A site built from leucines, a valine and a phenylalanine, bordered by polar side chains and exposed loop backbone, poses a double problem: a binder must cover greasy surface while finding partners for the polar groups it buries. Here that site belongs to a nucleotidyltransferase family protein, and the binder is a nanobody. All structures and binding outcomes below come from computation, not measurement.

Target: MNQSLENQLVTLIEADVWMLSILDIVRDLSLADCWIGAGFVRNKVWDVLHNINRTPLNDIDIIYFDRSKATKEQDLEIETQLKSLYPSLNWSVKNQARMHLRNGHTAYATCKEAISYWPETATAIAVQRSATHDIKCLAPYGLEDLFALLVQPTPDFDIAQYQERICTKAWNITWNLLAIKTGDHKNP

Starting nanobody: QVQLQESGGGLVQPGGSLRLSCAASGRIGSKYIMSWFRQAPGKEREFVAVASEGGRHVFYADSVQGRFTVSRDDAKNTVYLQMNSLKPEDTAVYYCAIREVSPSGPAVIYWGQGTQVTVSA

Backbone model:
């Protein structure tokens, strides 16, 4: 077995039937450059390292990149379709080709670039299941912080917004071994 | 109140082995997570390994996978890093970190002072 951190993450996901079923649903949408990110991946690793069962997930965060139909209305239509078929899950669908204006950034070229601006390095991670059933991973800042249970902001994320977010999320209630940094540097 | 002291570093030839120890002074609970980090001159500190409570789940950085092994001896309040097949690029100060549940807030992280590992011919 290839033993990179990415391959170790893939092994965790491949052993989790619930995650695989969701990845298959999203693959079958046939959206360009399409991934599931944020809490879907982050919470799995946090649950595993805390030796606890799957914690509830607020959203399934689907991202994709398609300039040809980059409207909020298209994203809401996909969400409505998913909610109609799978009502027990809270789907979030965001075409990253349109998200730069909401986030105050220059236009993104890919989902990988878009997630590089997400709030935490441990959150800026996404996975997909390919047509050949392989699990692929995007991690612009690597997987080390995630597996080290370190919570820190990405380099360009506003520190005040990060600090408000960690207070509001209160992740240390659920995952009481997280090390949450004030945001000065990536290092532990 | 807990302090960590790493030991077992030193000078070793490429291909050699070292066993690092991280001994805790003071009381740590039975529920803790252990991590190893390292910092080479001029580089940022980097993740080496993490072990969940009881060692149920252990993950290693790509650069050390298959060569390094983490273990615990709870009776001695000590965690270990067995380093085999050492390479010059493993040269660094190695730090242990122990993280345990705090009764009054977020987990408390305890850092060791570091131990030097030098791999050179």
């Amino acid at each position: 077995m290839n033993q990179s951190l990415e391959n170790q993450l893939v092994t965790l996901i491949e052993a989790d039937v619930w995650m695989l079923s969701i990845l298959d649903i999203v693959r079958d949408l046939s959206l360009a450059d399409c991934w599931i990110g944020a809490g879907f991946v982050r919470n799995k690793v946090w649950d595993v390292l805390h030796n606890i069962n799957r914690t509830p997930l607020n959203d399934i965060d689907i991202i994709y990149f398609d300039r040809s139909k980059a409207t909020k209305e298209q994203d809401l239509e996909i969400e409505t379709q998913l909610k109609s078929l799978y009502p027990s899950l809270n789907w979030s669908v965001k075409n990253q080709a349109r998200m730069h204006l909401r986030n105050g950034h220059t236009a993104y070229a890919t989902c990988k670039e878009a997630i590089s601006y997400w709030p935490e390095t441990a959150t800026a991670i996404a996975v997909q299941r390919s047509a050949t059933h392989d699990i692929k991973c995007l991690a612009p800042y690597g997987l080390e912080d995630l597996f080290a249970l370190l919570v820190q902001p990405t380099p360009d994320f506003d520190i005040a917004q990060y600090q408000e977010r960690i207070c509001t999320k209160a992740w240390n209630i659920t995952w009481n071994l997280l090390a949450i940094k004030t945001g000065d540097h990536k290092n532990p | 109140q807990v302090q960590l002291q790493e030991s077992g570093g030193g000078l070793v030839q490429p291909g050699g082995s070292l066993r690092l120890s991280c001994a805790a002074s003071g009381r740590i609970g039975s529920k803790y997570i252990m991590s190893w980090f390292r910092q080479a001159p001029g580089k940022e500190r980097e993740f080496v390994a993490v072990a969940s409570e009881g060692g149920r789940h252990v993950f290693y950085a790509d650069s050390v996978q298959g060569r390094f092994t983490v273990s615990r001896d709870d009776a001695k309040n000590t965690v270990y890093l067995q380093m085999n097949s050492l390479k010059p690029e493993d040269t660094a100060v190695y730090y242990c970190a122990i993280r345990e549940v705090s009764p009054s807030g977020p987990a408390v992280i305890y850092w060791g002072q570091g131990t030097q590992v030098t791999v050179s011919a």

Numbering is sequential along each chain and follows no antibody scheme. Each candidate mutates the best design so far and is compared with it, and its mutations carry forward only if predicted binding improves.

## Candidate 1: positions 33 and 101

With Ile33 to Leu in CDR1 and Val101 to Pro in CDR3, one would expect much tighter binding than from the starting design. Position 33 trades the target's Leu177 for Leu149, while Pro101 keeps the target's Asn176 but releases Leu177. Leucine's different branching may fit better, and proline may stiffen the loop, but their effects cannot be separated. Both carry forward.

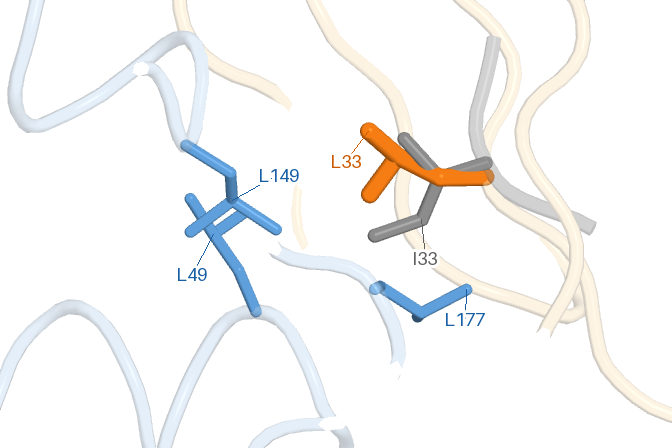
Ile33 to Leu, with the old side chain gray, the new one orange, and target residues Leu49, Leu149 and Leu177 blue. These views use one predicted model apiece and draw its polar contacts as dashes; the text counts only contacts that most of the models share.

## Candidate 2: positions 52 and 57

The variant with Ser52 to Thr and His57 to Tyr, both in CDR2, probably binds far worse. These positions still touch the target's Leu49 and Val48, respectively, but the hydrogen bond from 52 to the target's Asn51 disappears. The binder's Glu53 and Arg56 also lose Asn51, suggesting that the added bulk shifts the loop.

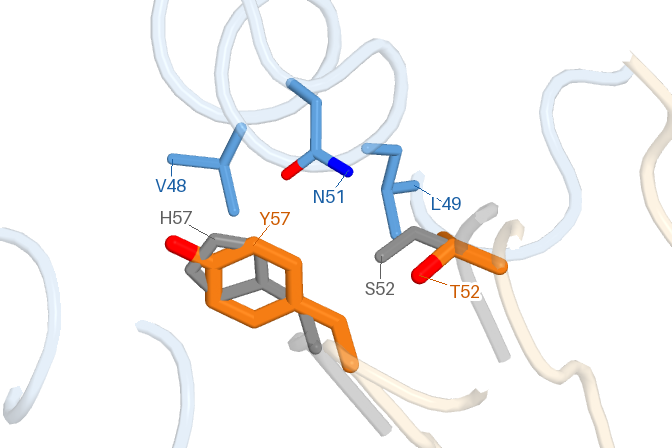
Ser52 to Thr and His57 to Tyr, with target Val48, Leu49 and Asn51.

## Candidate 3: positions 52, 101 and 109

With Ser52 to His, Pro101 to Gln and Ile109 to Tyr in place, the target is predicted to be engaged far less well. The nanobody docks differently. His52 leaves the target's Leu49 and Asn51 for Thr168, Gln101 finds no stable partner, and Tyr109 moves from the target's Ala179 to Gln161 and Glu164. These new contacts apparently cannot replace the original fit.

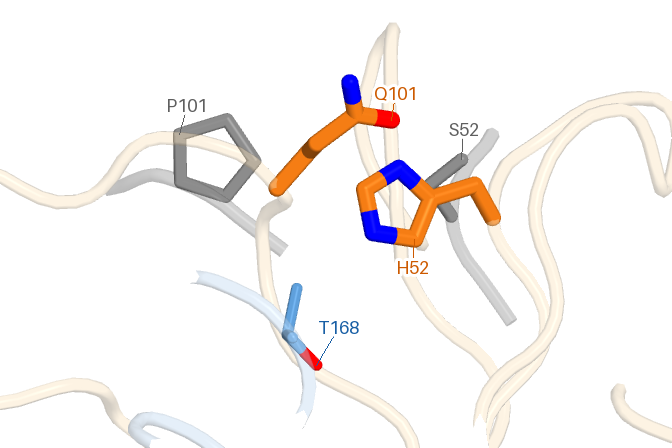
Ser52 to His and Pro101 to Gln, with target Thr168 and the old binder laid onto the new pose.

## Candidate 4: positions 52, 59 and 107

One would expect Ser52 to Asn, Phe59 to Lys and Ala107 to Trp to weaken binding greatly. No reliable docking emerges, so only the old contacts can guide us. Phe59, in CDR2, nestles among the target's Gln8, Leu12, Val48, Leu49 and Phe147. Lysine would bring a charge into this mostly hydrophobic pocket, although the other mutations may also hurt.

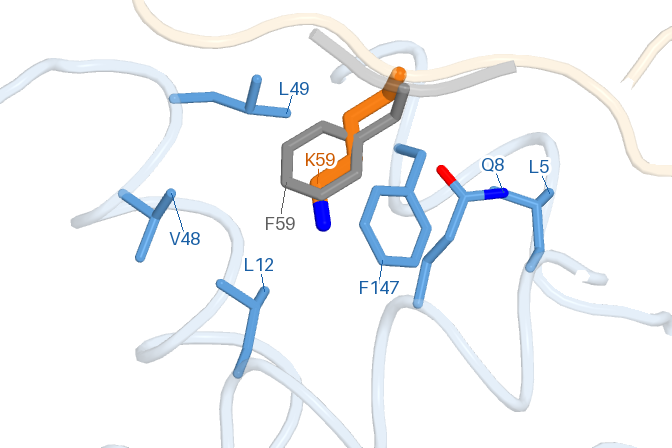
Phe59 to Lys, laid onto the earlier pose, with target Leu12, Val48, Leu49 and Phe147.

## Candidate 5: positions 99 and 107

The CDR3 variant with Arg99 to Phe and Ala107 to Trp probably binds much worse, and its placement is uncertain. Arg99 hydrogen-bonds to the backbone of the target's Ala148, Leu149 and Leu177, which a phenylalanine side chain cannot do. Tryptophan may also be too large where alanine rests against Leu177.

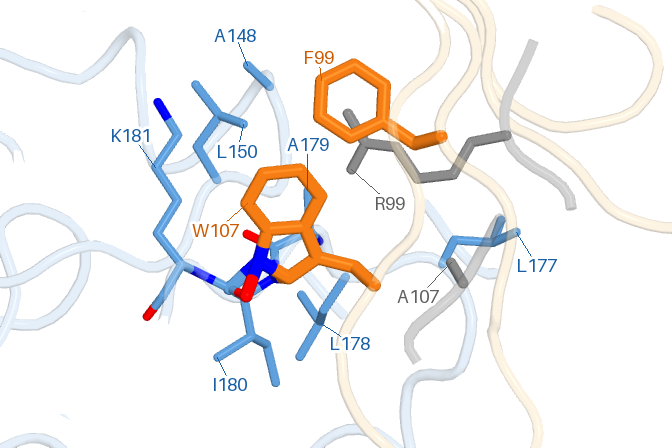
Arg99 to Phe and Ala107 to Trp, with target Ala148, Leu177, Leu178 and Ala179.

## Candidate 6: positions 53, 56 and 100

With Glu53 to Gln, Arg56 to Lys and Glu100 to Gln, the target is predicted to be engaged better. Position 53 keeps its backbone hydrogen bond to the target's Asn51, and 56 still leans on that residue. Gln100 only grazes the target's Asn176 and Leu177, while the binder's Lys31 gains contact with Leu177. Removing two negative charges may help, but the contacts offer little explanation. All three carry forward.

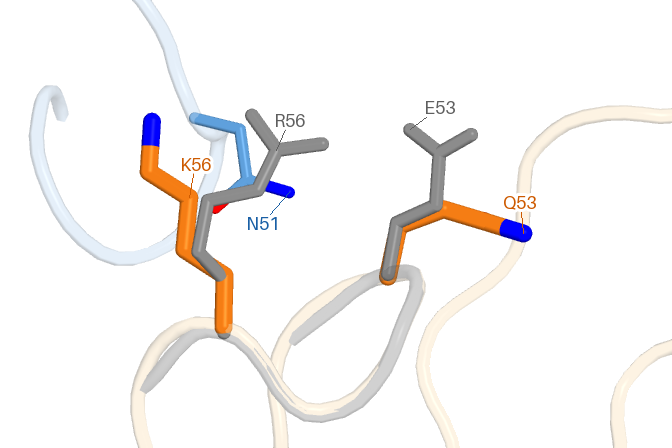
Glu53 to Gln and Arg56 to Lys, with target Asn51.

## Candidate 7: positions 58, 59 and 101

One would expect much weaker binding from Val58 to Leu, Phe59 to Leu and Pro101 to Lys. The complex has no dependable structure. Val58 only brushes the target's Gln8, so the other changes are likelier causes: leucine may underfill the pocket around 59, and lysine removes proline's constraint on CDR3.

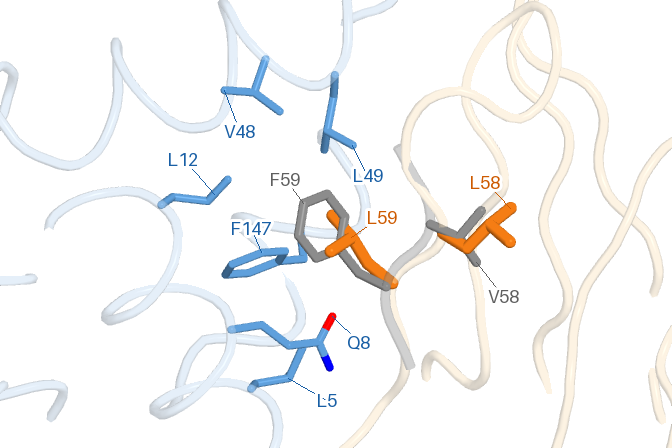
Phe59 to Leu and Val58 to Leu, with target Gln8, Leu12, Val48, Leu49 and Phe147.

## Candidate 8: positions 50, 59 and 99

The variant with Val50 to Trp, Phe59 to Leu and Arg99 to Phe probably binds far worse. Again, no convincing arrangement appears. Tryptophan may crowd the target's Leu49, which Val50 touches, while the pocket loses its aromatic ring and position 99 its hydrogen-bond donors. Any of these could be responsible.

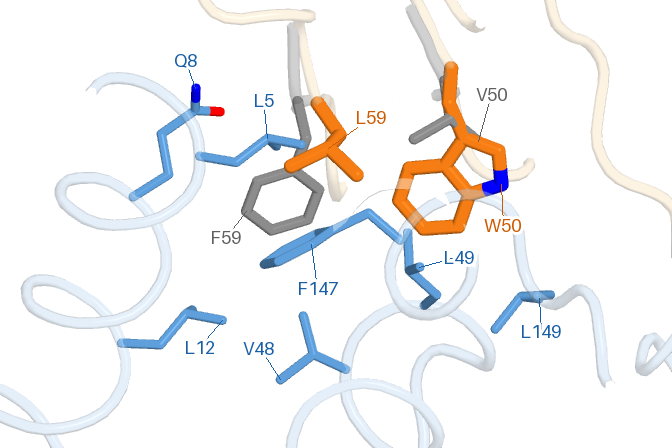
Phe59 to Leu and Val50 to Trp, laid onto the earlier pose, with target Val48, Leu49, Phe147 and Leu149.

## Candidate 9: positions 32 and 107

With Tyr32 to Asn in CDR1 and Ala107 to Leu, the target is predicted to be engaged better. Position 32 skims the target's Leu177 before and after. Leu107 covers both Leu177 and Ala179 but gives up a backbone hydrogen bond with the target's Leu178, and the binder's Arg99 and Pro101 lose some packing. With such mixed changes, the source of the gain is unclear. Both mutations carry forward.

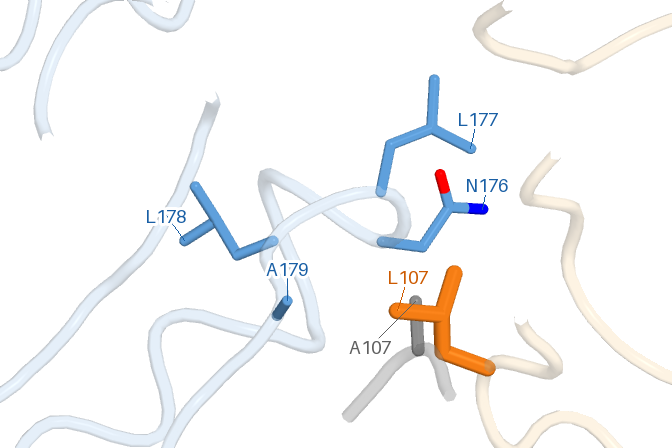
Ala107 to Leu, with target Asn176, Leu177, Leu178 and Ala179.

## Candidate 10: positions 33, 57 and 59

One would expect Leu33 to Val, His57 to Tyr and Phe59 to Trp to bind much more weakly. The nanobody cannot be placed with confidence. Valine may fall short of the target's Leu149, while two enlarged rings may compete for room around the target's Val48.

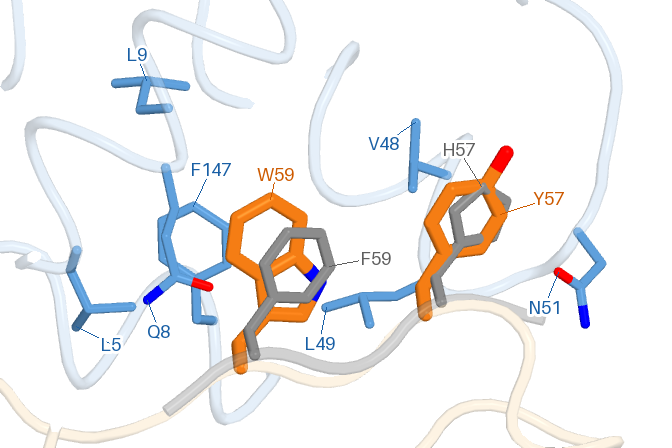
Phe59 to Trp and His57 to Tyr, with target Gln8, Val48, Leu49 and Phe147.

## Candidate 11: positions 52, 56 and 99

The variant with Ser52 to Thr, Lys56 to Gly and Arg99 to Leu probably binds far worse, and its docking is unresolved. Glycine removes the side chain that rests on the target's Asn51. Leucine at 99, like phenylalanine earlier, has no side-chain donor for the target's backbone.

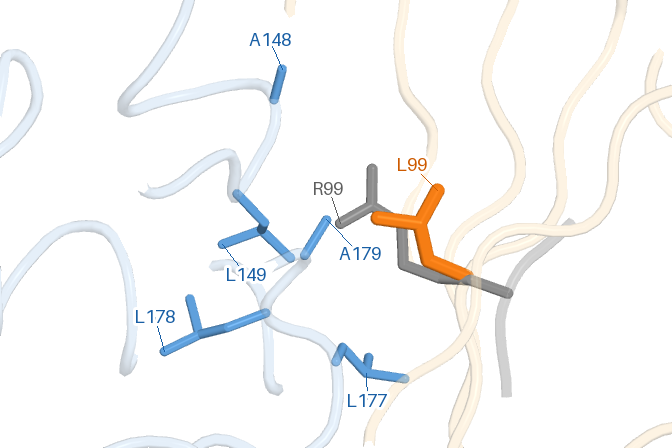
Arg99 to Leu, with target Ala148, Leu149 and Leu177.

## Candidate 12: positions 32 and 52

With Asn32 to Leu and Ser52 to Ala, the target is predicted to be engaged far less well. Leu32 makes no lasting contact. Ala52 still touches the target's Leu49 but lacks the hydroxyl to bond with Asn51, which the binder's Gln53 and Lys56 also release. Packing gained elsewhere, on the target's Leu177 and Ala148, seems not to compensate.

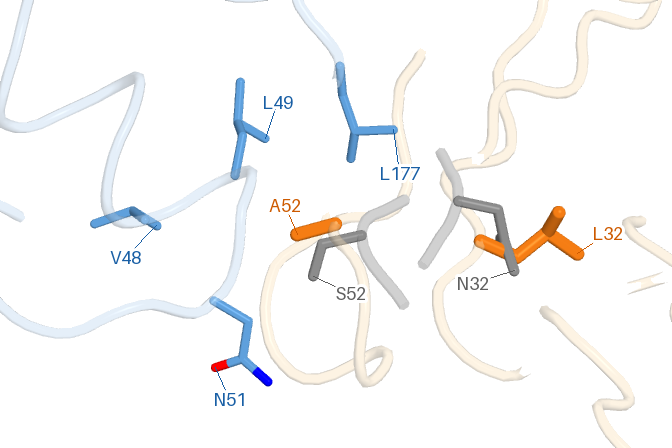
Ser52 to Ala and Asn32 to Leu, with target Leu49, Asn51 and Leu177.

## Candidate 13: positions 52 and 107

One would expect much weaker binding with Ser52 to Thr and Leu107 to Gly. This time Thr52 retains the hydrogen bond to the target's Asn51, so that bond alone is no guarantee. As in candidate 2, the binder's Val50 loses the target's Leu49. Gly107 forms backbone hydrogen bonds with the target's Asn176 and Leu178 but stops covering Leu177 and Ala179. The lost packing may outweigh the new bonds.

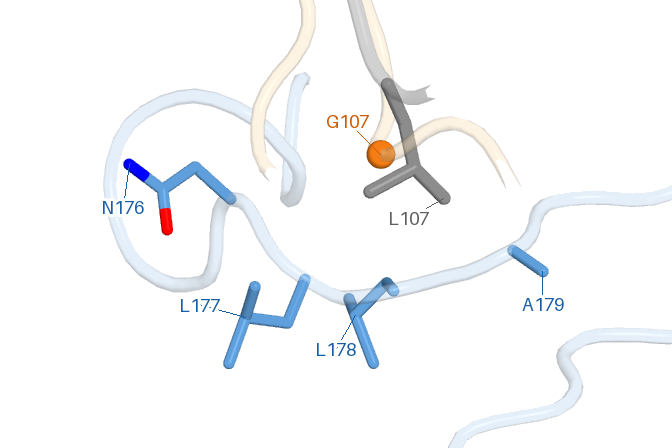
Leu107 to Gly, with target Asn176, Leu177, Leu178 and Ala179.

## Candidate 14: positions 58 and 59

The variant with Val58 to Ala and Phe59 to Trp probably binds much worse. No trustworthy complex forms. Since Val58 hardly meets the target, suspicion falls on the larger ring at 59, though alanine could also loosen the binder's own strand.

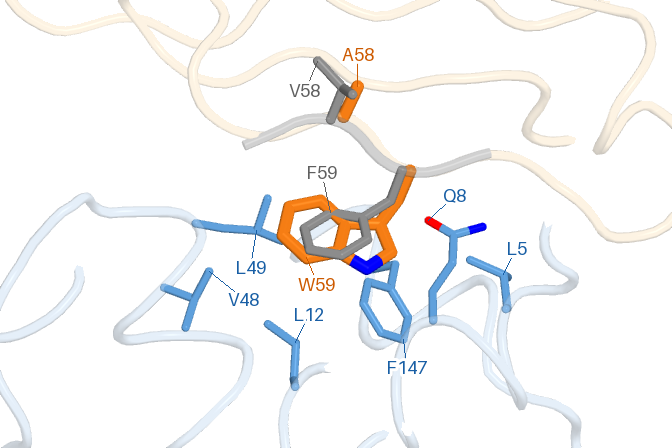
Phe59 to Trp and Val58 to Ala, with target Gln8, Leu12, Val48, Leu49 and Phe147.

## Candidate 15: positions 59, 101 and 109

With Phe59 to Trp, Pro101 to Phe and Ile109 to Val, the target is predicted to be engaged far less well. Trp59 keeps every pocket contact and adds the target's Leu5. However, the binder's Tyr60 loses its backbone hydrogen bond to the target's Gln8, and Val50 loses Leu49, as though the ring wedges the surfaces apart. Phe101 still touches the target's Asn176, while Val109 drifts free.

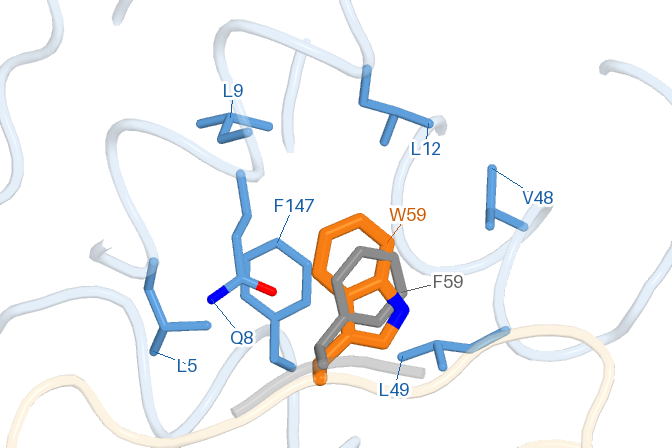
Phe59 to Trp, with target Leu5, Gln8, Leu12, Val48, Leu49 and Phe147.

## Candidate 16: positions 99, 107 and 109

One would expect tighter binding from Arg99 to Gln, Leu107 to Ala and Ile109 to Val. Gln99 keeps hydrogen bonds to the backbone of the target's Ala148 and Leu177, drops the one to Leu149, and packs against Ala179. Ala107 regains its backbone bond with the target's Leu178, and position 109 remains peripheral. The binder's Pro101 and Pro106 pick up the target's Leu177 and Ile180, respectively, so smaller side chains may let CDR3 settle closer. All three are kept.

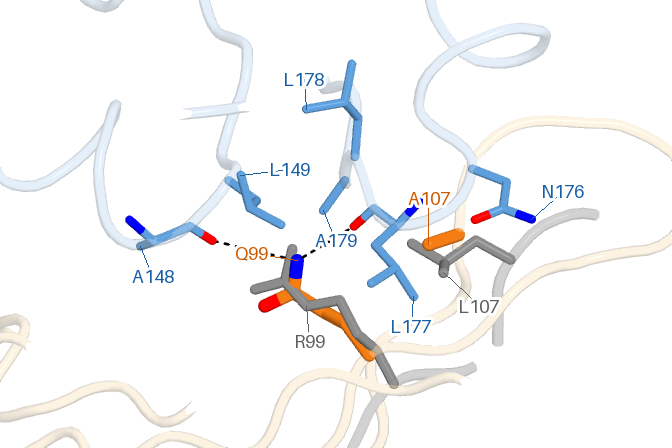
Arg99 to Gln and Leu107 to Ala, with target Ala148, Leu149, Leu177, Leu178 and Ala179.

## What this target wants

Candidate 16 is the best design overall, with a confidently modelled interface and predicted binding far stronger than at the start.

Final nanobody: QVQLQESGGGLVQPGGSLRLSCAASGRIGSKNLMSWFRQAPGKEREFVAVASQGGKHVFYADSVQGRFTVSRDDAKNTVYLQMNSLKPEDTAVYYCAIQQPSPSGPAVVYWGQGTQVTVSA

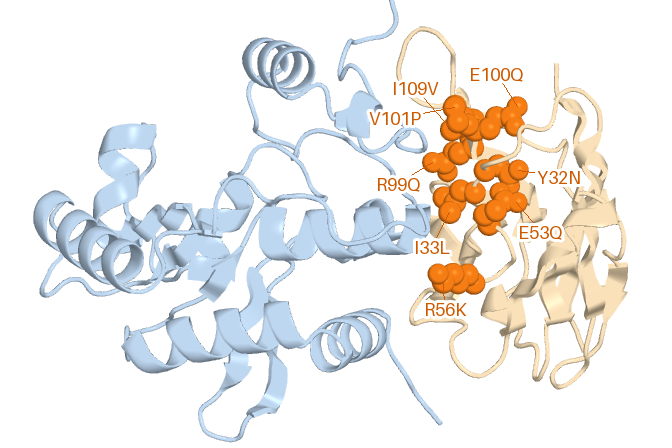
The final complex, with the target pale blue, the binder pale orange and side chains that differ from the start as orange spheres.

Because mutations always come in groups, preferences at single positions are inferences. The predictions favor Phe59 in the pocket lined by the target's Leu12, Val48, Leu49 and Phe147, and a small hydroxyl, Ser52, beside the target's Asn51. Every candidate that replaces either fares much worse. The binder's Leu33 adds hydrophobic contact with the target's Leu49 and Leu149, and its framework residues Phe47, Tyr60 and Asp62 extend the interface.

In CDR3, the predictions favor a hydrogen-bond donor at 99, glutamine or arginine, facing the target's backbone. They also favor proline at 101, and alanine or leucine at 107 against the target's Leu177. They argue against purely hydrophobic side chains at 99, glycine or tryptophan at 107, tyrosine at 57, and a charged, smaller or larger substitute for Phe59.